# Side-chain preferences of a minibinder for a Termititenax aidoneus toxin

A lysine stands at the edge of a leucine-rich helical surface on a toxin from Termititenax aidoneus, offering a positive charge beside a largely nonpolar site. This toxin is the target, and the sequence used may cover only one of its domains.

Target sequence: MPDDELLKSIGQKIRVLRQAQKLSLEELAFSANISTSYLLQIEQGKRNPTIKTIYGIALILDIKPAELLPEASRAYNGTYLEHLSQLLANPTSRNKATILKILKQIAKSVKN

The starting design is a 63-residue minibinder with two helices joined by a loop.

Starting binder sequence: SEEEEDEILEEAIKEMQEIVEEIKEKLRKPGVSDAEKARAFQEFQEKMARLAREFFRRARRAR

This is the structural model for those sequences.
């Protein structure tokens, strides 16, 4: 995934969750110990937040940090297809277990 | 039974291989636009989702 799409996804999720909890930009920034300007730039997708900042924001919003991050699989579509192709071509017992996990993930992701 | 479940998985693997090959062929052609690539991947995801749901339905019945 290009850096711009990643940062926009993170920022949009933060903004949506903050607004759902009726927190002002200033309130969230203060609670997360960052400047309002920095948080605004994060929400706009213009700044790359540190992992520490991600965890701090997630704590204030009462969510898991992973919920702020997009799915990594979209970032590696071409590599994903080659890896999957190789896995399917050699269905050892170990690879079948991995294939089963992938099928479970696919079945769950459709619900969005 | 374990034999029926393994047969269902083997069939799913063959179907997954076909779906993967189909999208790889669509993406391999030179000059494919980003929009065409996105559409092909969406179709791939939809086919894989239908396959996964059918797989678990069949596997549950074979237990």
């Amino acid at each position: 995934m290009p850096d711009d799409e990643l940062l926009k996804s993170i920022g949009q999720k933060i903004r949506v969750l903050r607004q759902a909890q009726k927190l002002s930009l200033e309130e969230l920034a203060f609670s997360a110990n960052i400047s309002t300007s920095y948080l605004l730039q994060i929400e706009q997708g213009k700044r790359n937040p540190t992992i520490k900042t991600i965890y701090g924001i997630a704590l204030i919003l009462d969510i898991k940090p992973a919920e702020l991050l997009p799915e990594a699989s979209r970032a590696y579509n071409g590599t994903y297809l080659e890896h999957l192709s190789q896995l399917l071509a050699n269905p050892t017992s170990r690879n079948k277990a991995t294939i089963l996990k992938i099928l479970k993930q696919i079945a769950k992701s459709v619900k969005n | 039974s374990e034999e029926e479940e393994d047969e269902i998985l083997e069939e799913a693997i063959k179907e997954m291989q076909e779906i993967v090959e189909e999208i790889k062929e669509k993406l391999r052609k030179p000059g494919v636009s980003d929009a065409e690539k996105a559409r092909a991947f969406q179709e791939f995801q939809e086919k894989m989702a239908r396959l996964a749901r059918e797989f678990f339905r069949r596997a549950r019945r074979a237990r």

All structures and outcomes here are computed, so each verdict reflects a prediction and not a laboratory measurement.

In the starting model, the binder's first helix runs from the target's edge lysine, K96, past L88 to L81. Its second helix lies along target residues L100 to V110 and also reaches N77, Y80 and L81. Each variant is built on and compared with the template, the best design so far, which is initially the starting design. Mutations always refer to binder residues.

## The target helix from K96 to V110

The thing to know about F56->N is that it is predicted to weaken the interaction with the target. Binder F56, on the second helix, rests against target L103, K104 and A107, whereas asparagine only grazes them. Two nonpolar side chains and the hydrocarbon stem of a lysine probably offer little to a short, polar amide. The mutation is not kept.

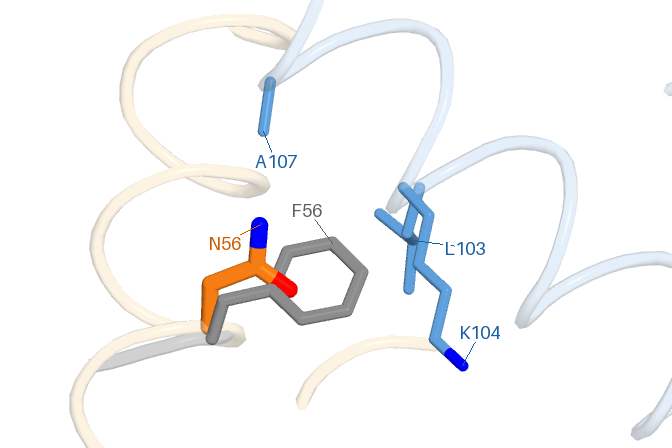
F56->N beside target L103, K104 and A107, with the old binder laid onto the new pose and, as in all close-ups, the old side chain gray, the new one orange and target residues blue. Dashes in these pictures mark polar contacts in a single prediction; some don't hold up in repeat predictions, and the text doesn't count them.

Modeling suggests that, upon I13->A + F41->L + F56->L, the binder retains its affinity for the target. The pose shifts. On the first helix, A13 keeps target L88 but trades K96 and I99 for P91. On the second, L41 moves from target N77 to A72 and S73, and L56 holds L103 and K104 without A107. Binder E10 loses its salt bridge to K96, while Q17 gains a hydrogen bond to target S85. Gains and losses appear to balance, and the template is unchanged.

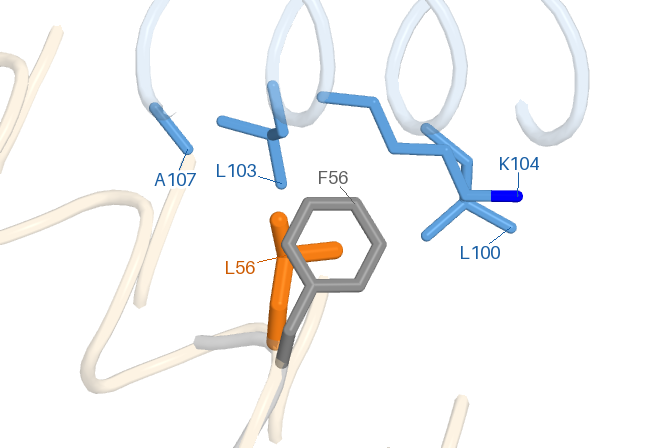
F56->L near target L100, L103, K104 and A107, with the old binder laid onto the new pose.

When L9->E is introduced into the template, predicted binding is greatly weakened. Binder L9, early in the first helix, lies against target K96. Glutamate might seem a natural partner for that lysine, but it settles against L100 instead, and the salt bridge from binder D6 to K96 disappears. Binder I13 and F44 also lose contact with target L88 and Y80, respectively. A charge beside a leucine is a plausible cause of the disruption, and the variant is dropped.

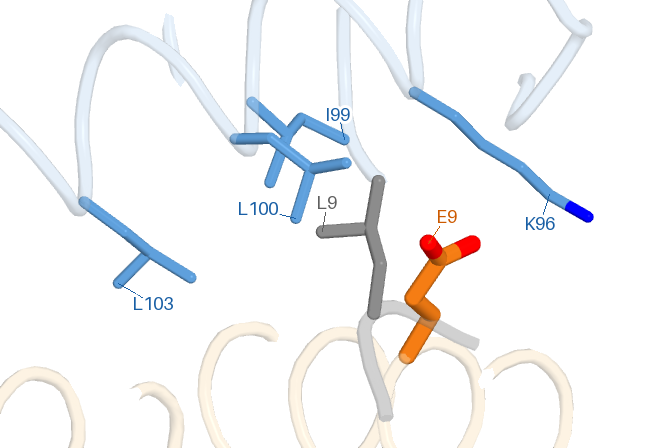
L9->E among target K96, I99, L100 and L103.

Following D6->E, computed binding is essentially unaltered. Both side chains form a salt bridge with target K96 from the start of the first helix. The flexible lysine can presumably accommodate an acid that is one methylene longer. The template keeps D6.

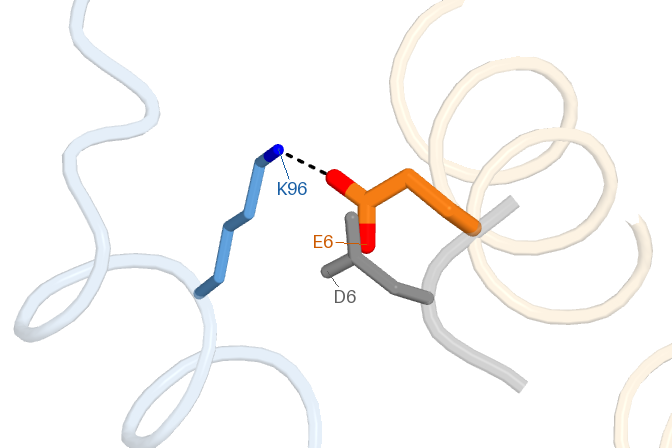
D6->E next to target K96.

With A52->M, the predicted interaction becomes much weaker. Binder A52, on the second helix, nestles among target L103, I106 and A107, and the methionine variant cannot be placed reliably on the target. The likely reason is steric: a methyl group lets the helices approach closely, while a long side chain would hold them apart. Alanine stays.

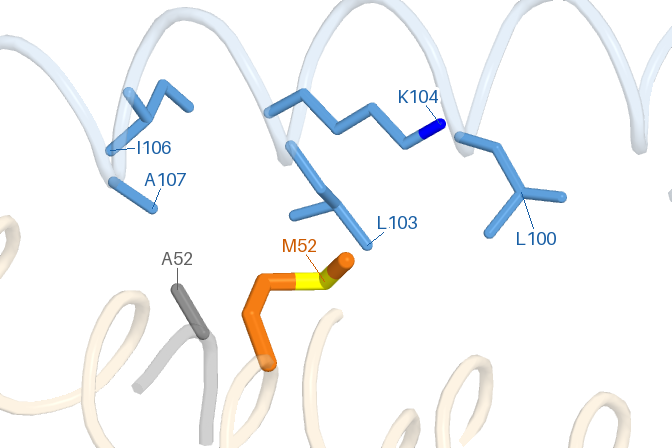
A52->M with target L100, L103, K104, I106 and A107.

## The nonpolar stretch around L84, L88 and I99

Modeling suggests that, upon L9->F + M16->K + Q17->R, the binder loses much of its affinity. All three positions lie on the first helix. In the template, L9 meets target K96, M16 covers L88, I99 and L103, and Q17 leans on L88 and hydrogen-bonds to its backbone. The variant has no trustworthy bound structure and is discarded. Placing a lysine in the nonpolar surroundings of M16 is a reasonable suspect, although its effect cannot be separated from the others.

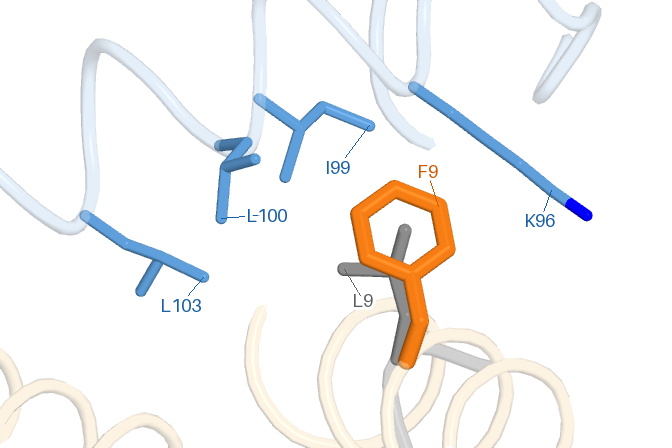
L9->F near target K96, I99, L100 and L103, with the variant laid onto the earlier design's pose.

When V20->I is introduced, modeled binding is weakened. Both residues contact target L84 and S85 from the middle of the first helix, so the extra carbon finds no new partner. Further along, binder I13 loses target L88 and picks up R94, M16 loses I99 while L9 gains it, and the salt bridge from E10 to K96 breaks. The larger side chain may nudge the helix out of its best fit, and V20 is retained.

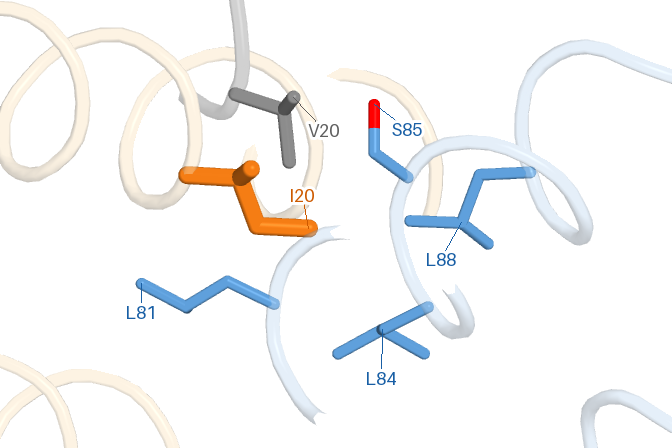
V20->I facing target L81, L84, S85 and L88.

Following L9->F + F44->R + L51->F, predicted binding is sharply reduced. In the template, L9 touches target K96, F44 on the second helix sits against Y80 and L81, and L51 only skims L103. No dependable pose emerges for the variant, which is set aside. Arginine brings a charge to an aromatic and aliphatic patch, and the new phenylalanines add bulk, so any of the three could be responsible.

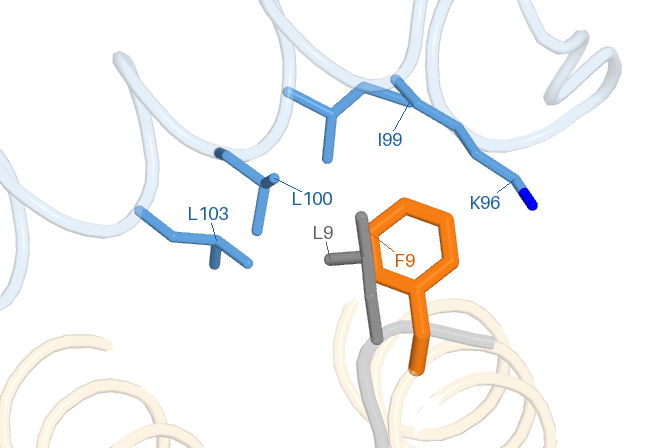
L9->F with target K96, I99, L100 and L103.

## The flanks of the site

The thing to know about F56->L on its own is that it leaves the predicted interaction about where it was. Leucine keeps the contact with target A107 but gives up L103 and K104. Set beside the asparagine result, this suggests that a sizeable nonpolar side chain matters more here than an aromatic ring. With no gain, the template keeps F56.

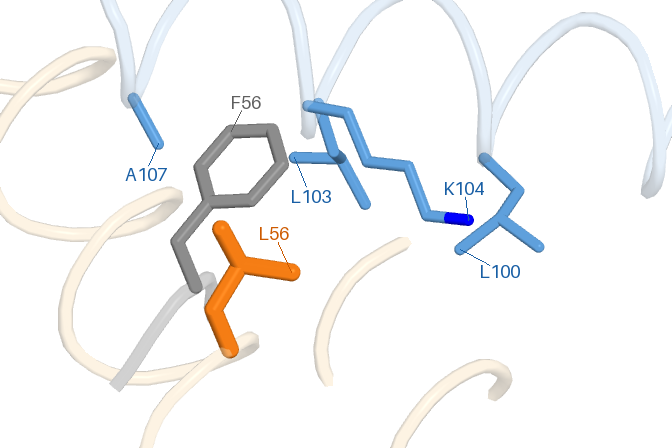
F56->L beside target L100, L103, K104 and A107.

Modeling suggests that, upon L9->V, the binder loses affinity. The shorter valine scarcely reaches target K96, and binder D6 loses its salt bridge to that lysine. At the other end of the interface, binder K37 gains contact with target R74, but D34 comes close to the like charge of target E71. Since glutamate at position 9 also breaks the D6 bridge, leucine may help hold the lysine in place. L9 remains.

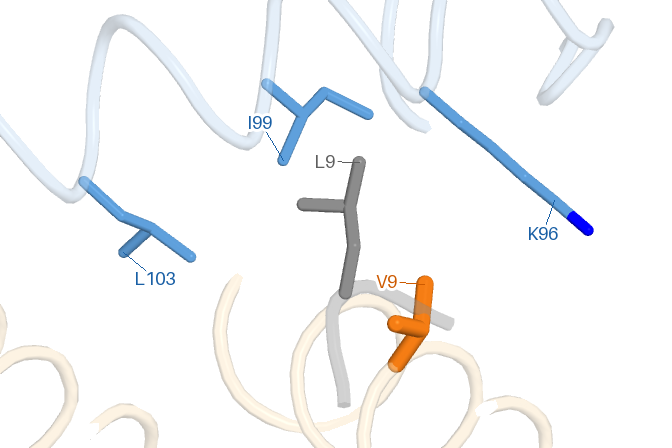
L9->V near target K96, I99 and L103.

When E21->L + F44->S + F55->I is introduced, computed binding falls steeply. Binder E21 is marginal to the template interface, just brushing target S85, whereas F44 covers Y80 and L81 and F55 covers L100 and L103. The model finds no convincing placement for the variant. Removing both rings probably strips away important nonpolar surface, though neither loss is tested alone. None of these mutations is carried forward.

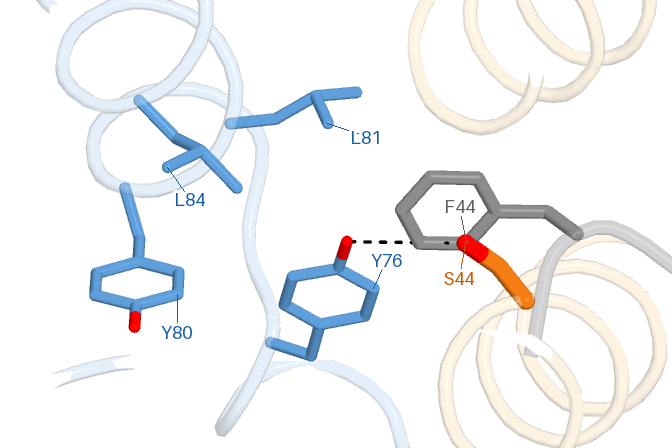
F44->S with target Y76, Y80, L81 and L84.

## The surface from Y76 to P91

Following I13->V + V20->A + E21->Q, predicted binding is greatly reduced. In the template's first helix, I13 contacts target L88, K96 and I99, V20 contacts L84 and S85, and E21 lies at the fringe of S85. The variant's bound arrangement is too uncertain to interpret. Shrinking two nonpolar residues together may leave the interface underfilled, but the earlier tolerance of A13 argues against blaming size at position 13 alone. The template stands.

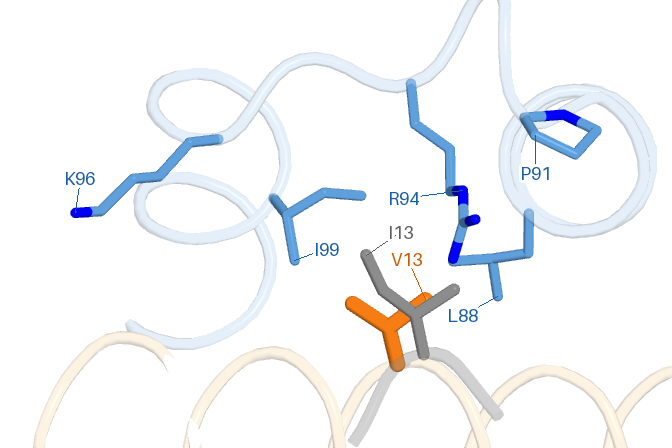
I13->V among target L88, P91, R94, K96 and I99.

For L9->E + Q17->M + F56->P, the prediction is a weaker interaction. The pose shifts, and E9 again lies against target L100 while the bridge from binder D6 to K96 is lost. M17 gives up the backbone hydrogen bond to target L88 but spreads across S85, L88 and A89. P56, a residue poorly suited to helices, makes no lasting contact, and nearby A52 loses target I106 and A107. The decline is smaller than with L9->E alone, perhaps because of new contacts such as a hydrogen bond from binder E21 to S85. The variant is not adopted.

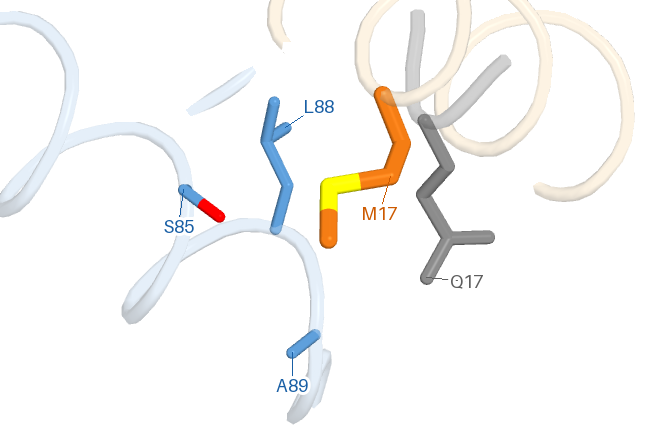
Q17->M beside target S85, L88 and A89.

Modeling suggests that, upon F41->L, the binder keeps about the same affinity. This second-helix position exchanges target N77 for Y76, which binder F44 now touches as well. Binder E21 gains a hydrogen bond to target S85 and K24 gains contact with L81, while Q17 loses its hydrogen bond to the L88 backbone. This region seems to accept more than one nonpolar shape, and the template keeps F41.

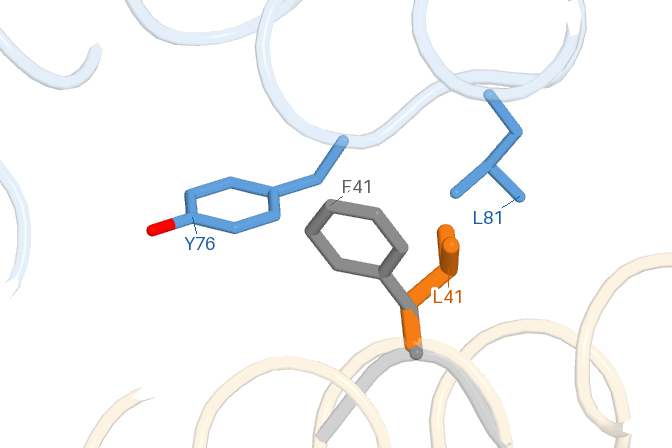
F41->L near target Y76 and L81, with the old binder laid onto the new pose.

## The rim of the interface

When K24->Q + L27->M + R53->V is introduced into the template, predicted binding is improved. Near the end of the first helix, K24 had a salt bridge to target E82 and a hydrogen bond to S85, and Q24 gives these up to lie against L81. M27 also settles on L81, which L27 hardly reached. On the second helix, V53 meets target V110, where R53 had no stable partner.

Binder F41 gains target Y80 and F44 gains L84, although I23 loses L81. Broader nonpolar coverage may outweigh the lost polar bonds, which were probably exposed to competing water. No single mutation can be credited, and all three pass into the new template.

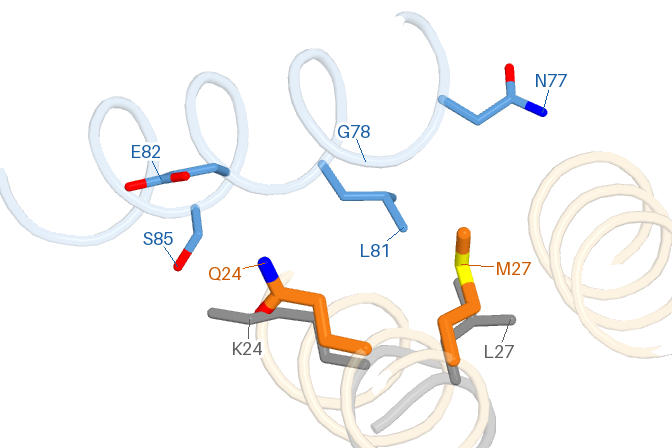
K24->Q + L27->M with target N77, G78, L81, E82 and S85.

Following K37->A, computed binding is enhanced further. Binder K37, near the start of the second helix, makes only glancing contact with target R74, whereas alanine fits against it. Binder V32 in the loop gains a backbone hydrogen bond to R74, while D34 loses a packing contact with it. Removing a long, positive side chain plausibly lets the arginine approach without crowding or repulsion. A37 joins the template.

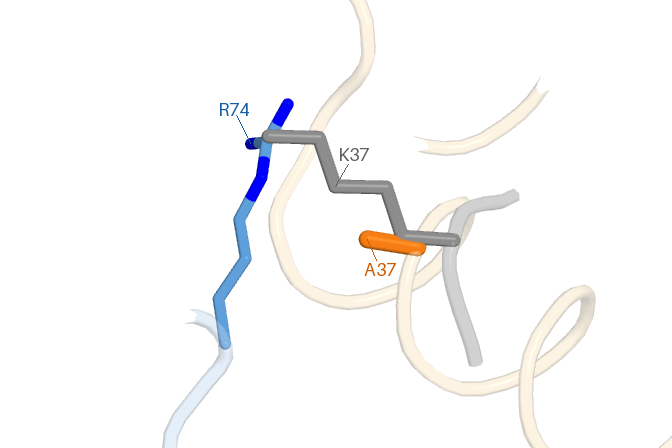
K37->A next to target R74.

The thing to know about L51->W is that it greatly weakens the predicted interaction. Binder L51 sits at the margin of target L103, and tryptophan makes no consistent contact with the target at all. So small a change in contacts does not explain so large a loss. The bulky ring might disturb the packing of the binder's own helices, and L51 is retained.

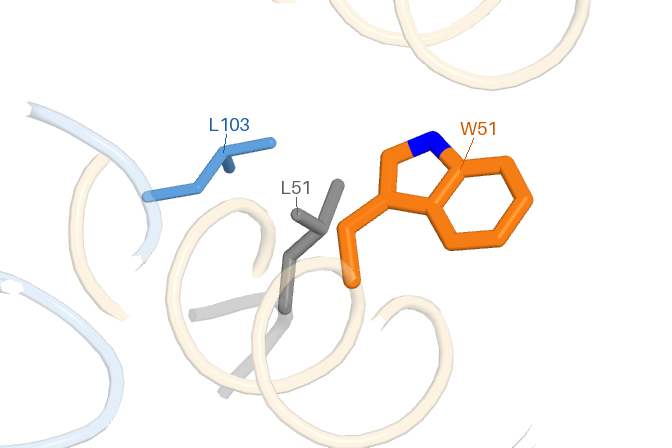
L51->W near target L103.

Modeling suggests that, upon A35->L, the binder's affinity is about the same. Neither side chain engages the target from this position at the start of the second helix, though neighboring D34 picks up a contact with target P70. Nonpolar surface presumably adds little where it has no partner. The template keeps A35.

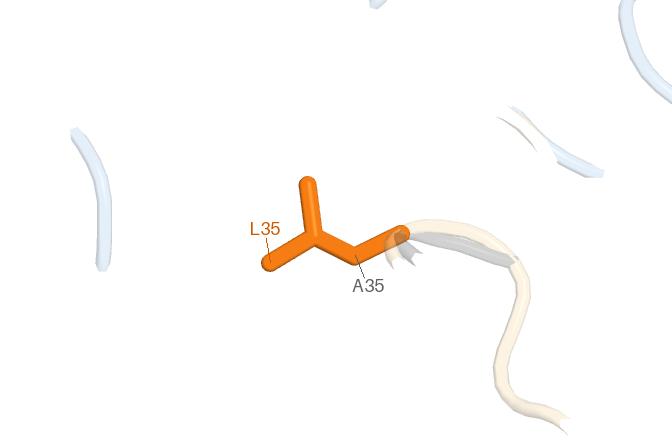
A35->L, with the old binder laid onto the new pose and no target residue close enough to be drawn.

When Q17->K is introduced, modeled binding is left essentially unchanged. Lysine still rests against target L88 but lacks the hydrogen bond that glutamine makes to its backbone. That bond appears dispensable, consistent with its loss at no net cost in the F41->L variant. Q17 stays.

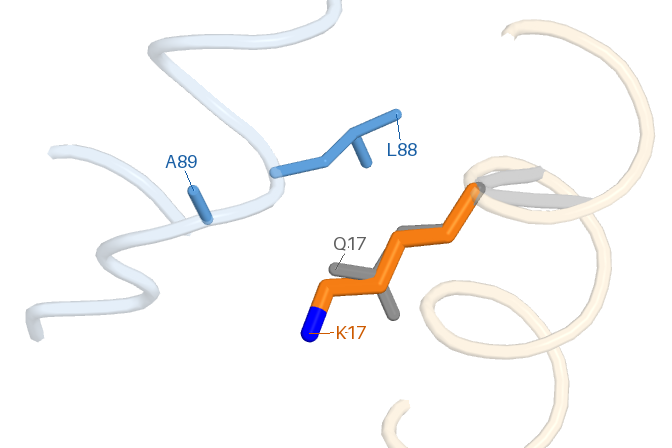
Q17->K beside target L88 and A89.

## The complete interface

The best design overall carries K24->Q + L27->M + K37->A + R53->V. It is predicted to bind better than the starting design, and its interface is modeled with confidence.

Final binder sequence: SEEEEDEILEEAIKEMQEIVEEIQEKMRKPGVSDAEAARAFQEFQEKMARLAVEFFRRARRAR

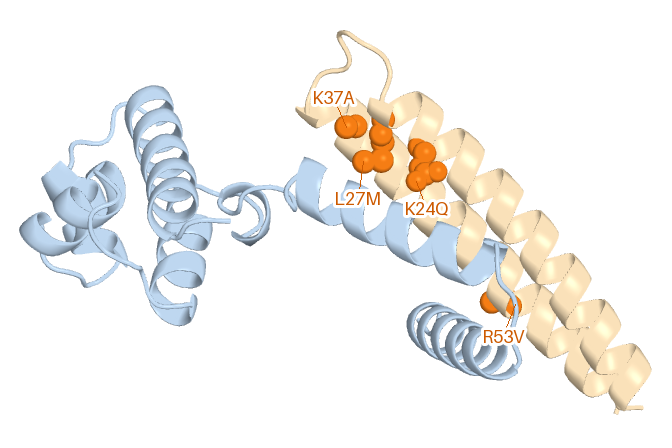
The whole final complex, with the target pale blue, the binder pale orange and the side chains that differ from the start as orange spheres.

The predictions favor a continuous nonpolar face with closely matched side-chain sizes. On the binder's first helix, this means leucine at position 9 against target K96 and L100, I13 and M16 over L88 and I99, and valine at position 20 against L84 and S85. On the second, it means alanine at position 52 among target L103, I106 and A107, and phenylalanine or leucine at 56. F44 covers target Y80, L81 and L84, and F55 covers L100 and L103, although the case for these rings rests on combined mutations.

At the rim, the predictions favor a small, uncharged residue at binder position 37 beside target R74, and Q24, M27 and V53 as a set. Binder acids meet the target's basic residues at either end, with D6 and E10 at K96 and D34 at R74, while binder R28 pairs with target E82. Positions 6, 17, 35 and 41 tolerate the single substitutions tried. The changes to avoid, according to the models, are extra bulk at binder positions 20, 51 and 52, a shorter or acidic side chain at 9, and a small polar residue at 56.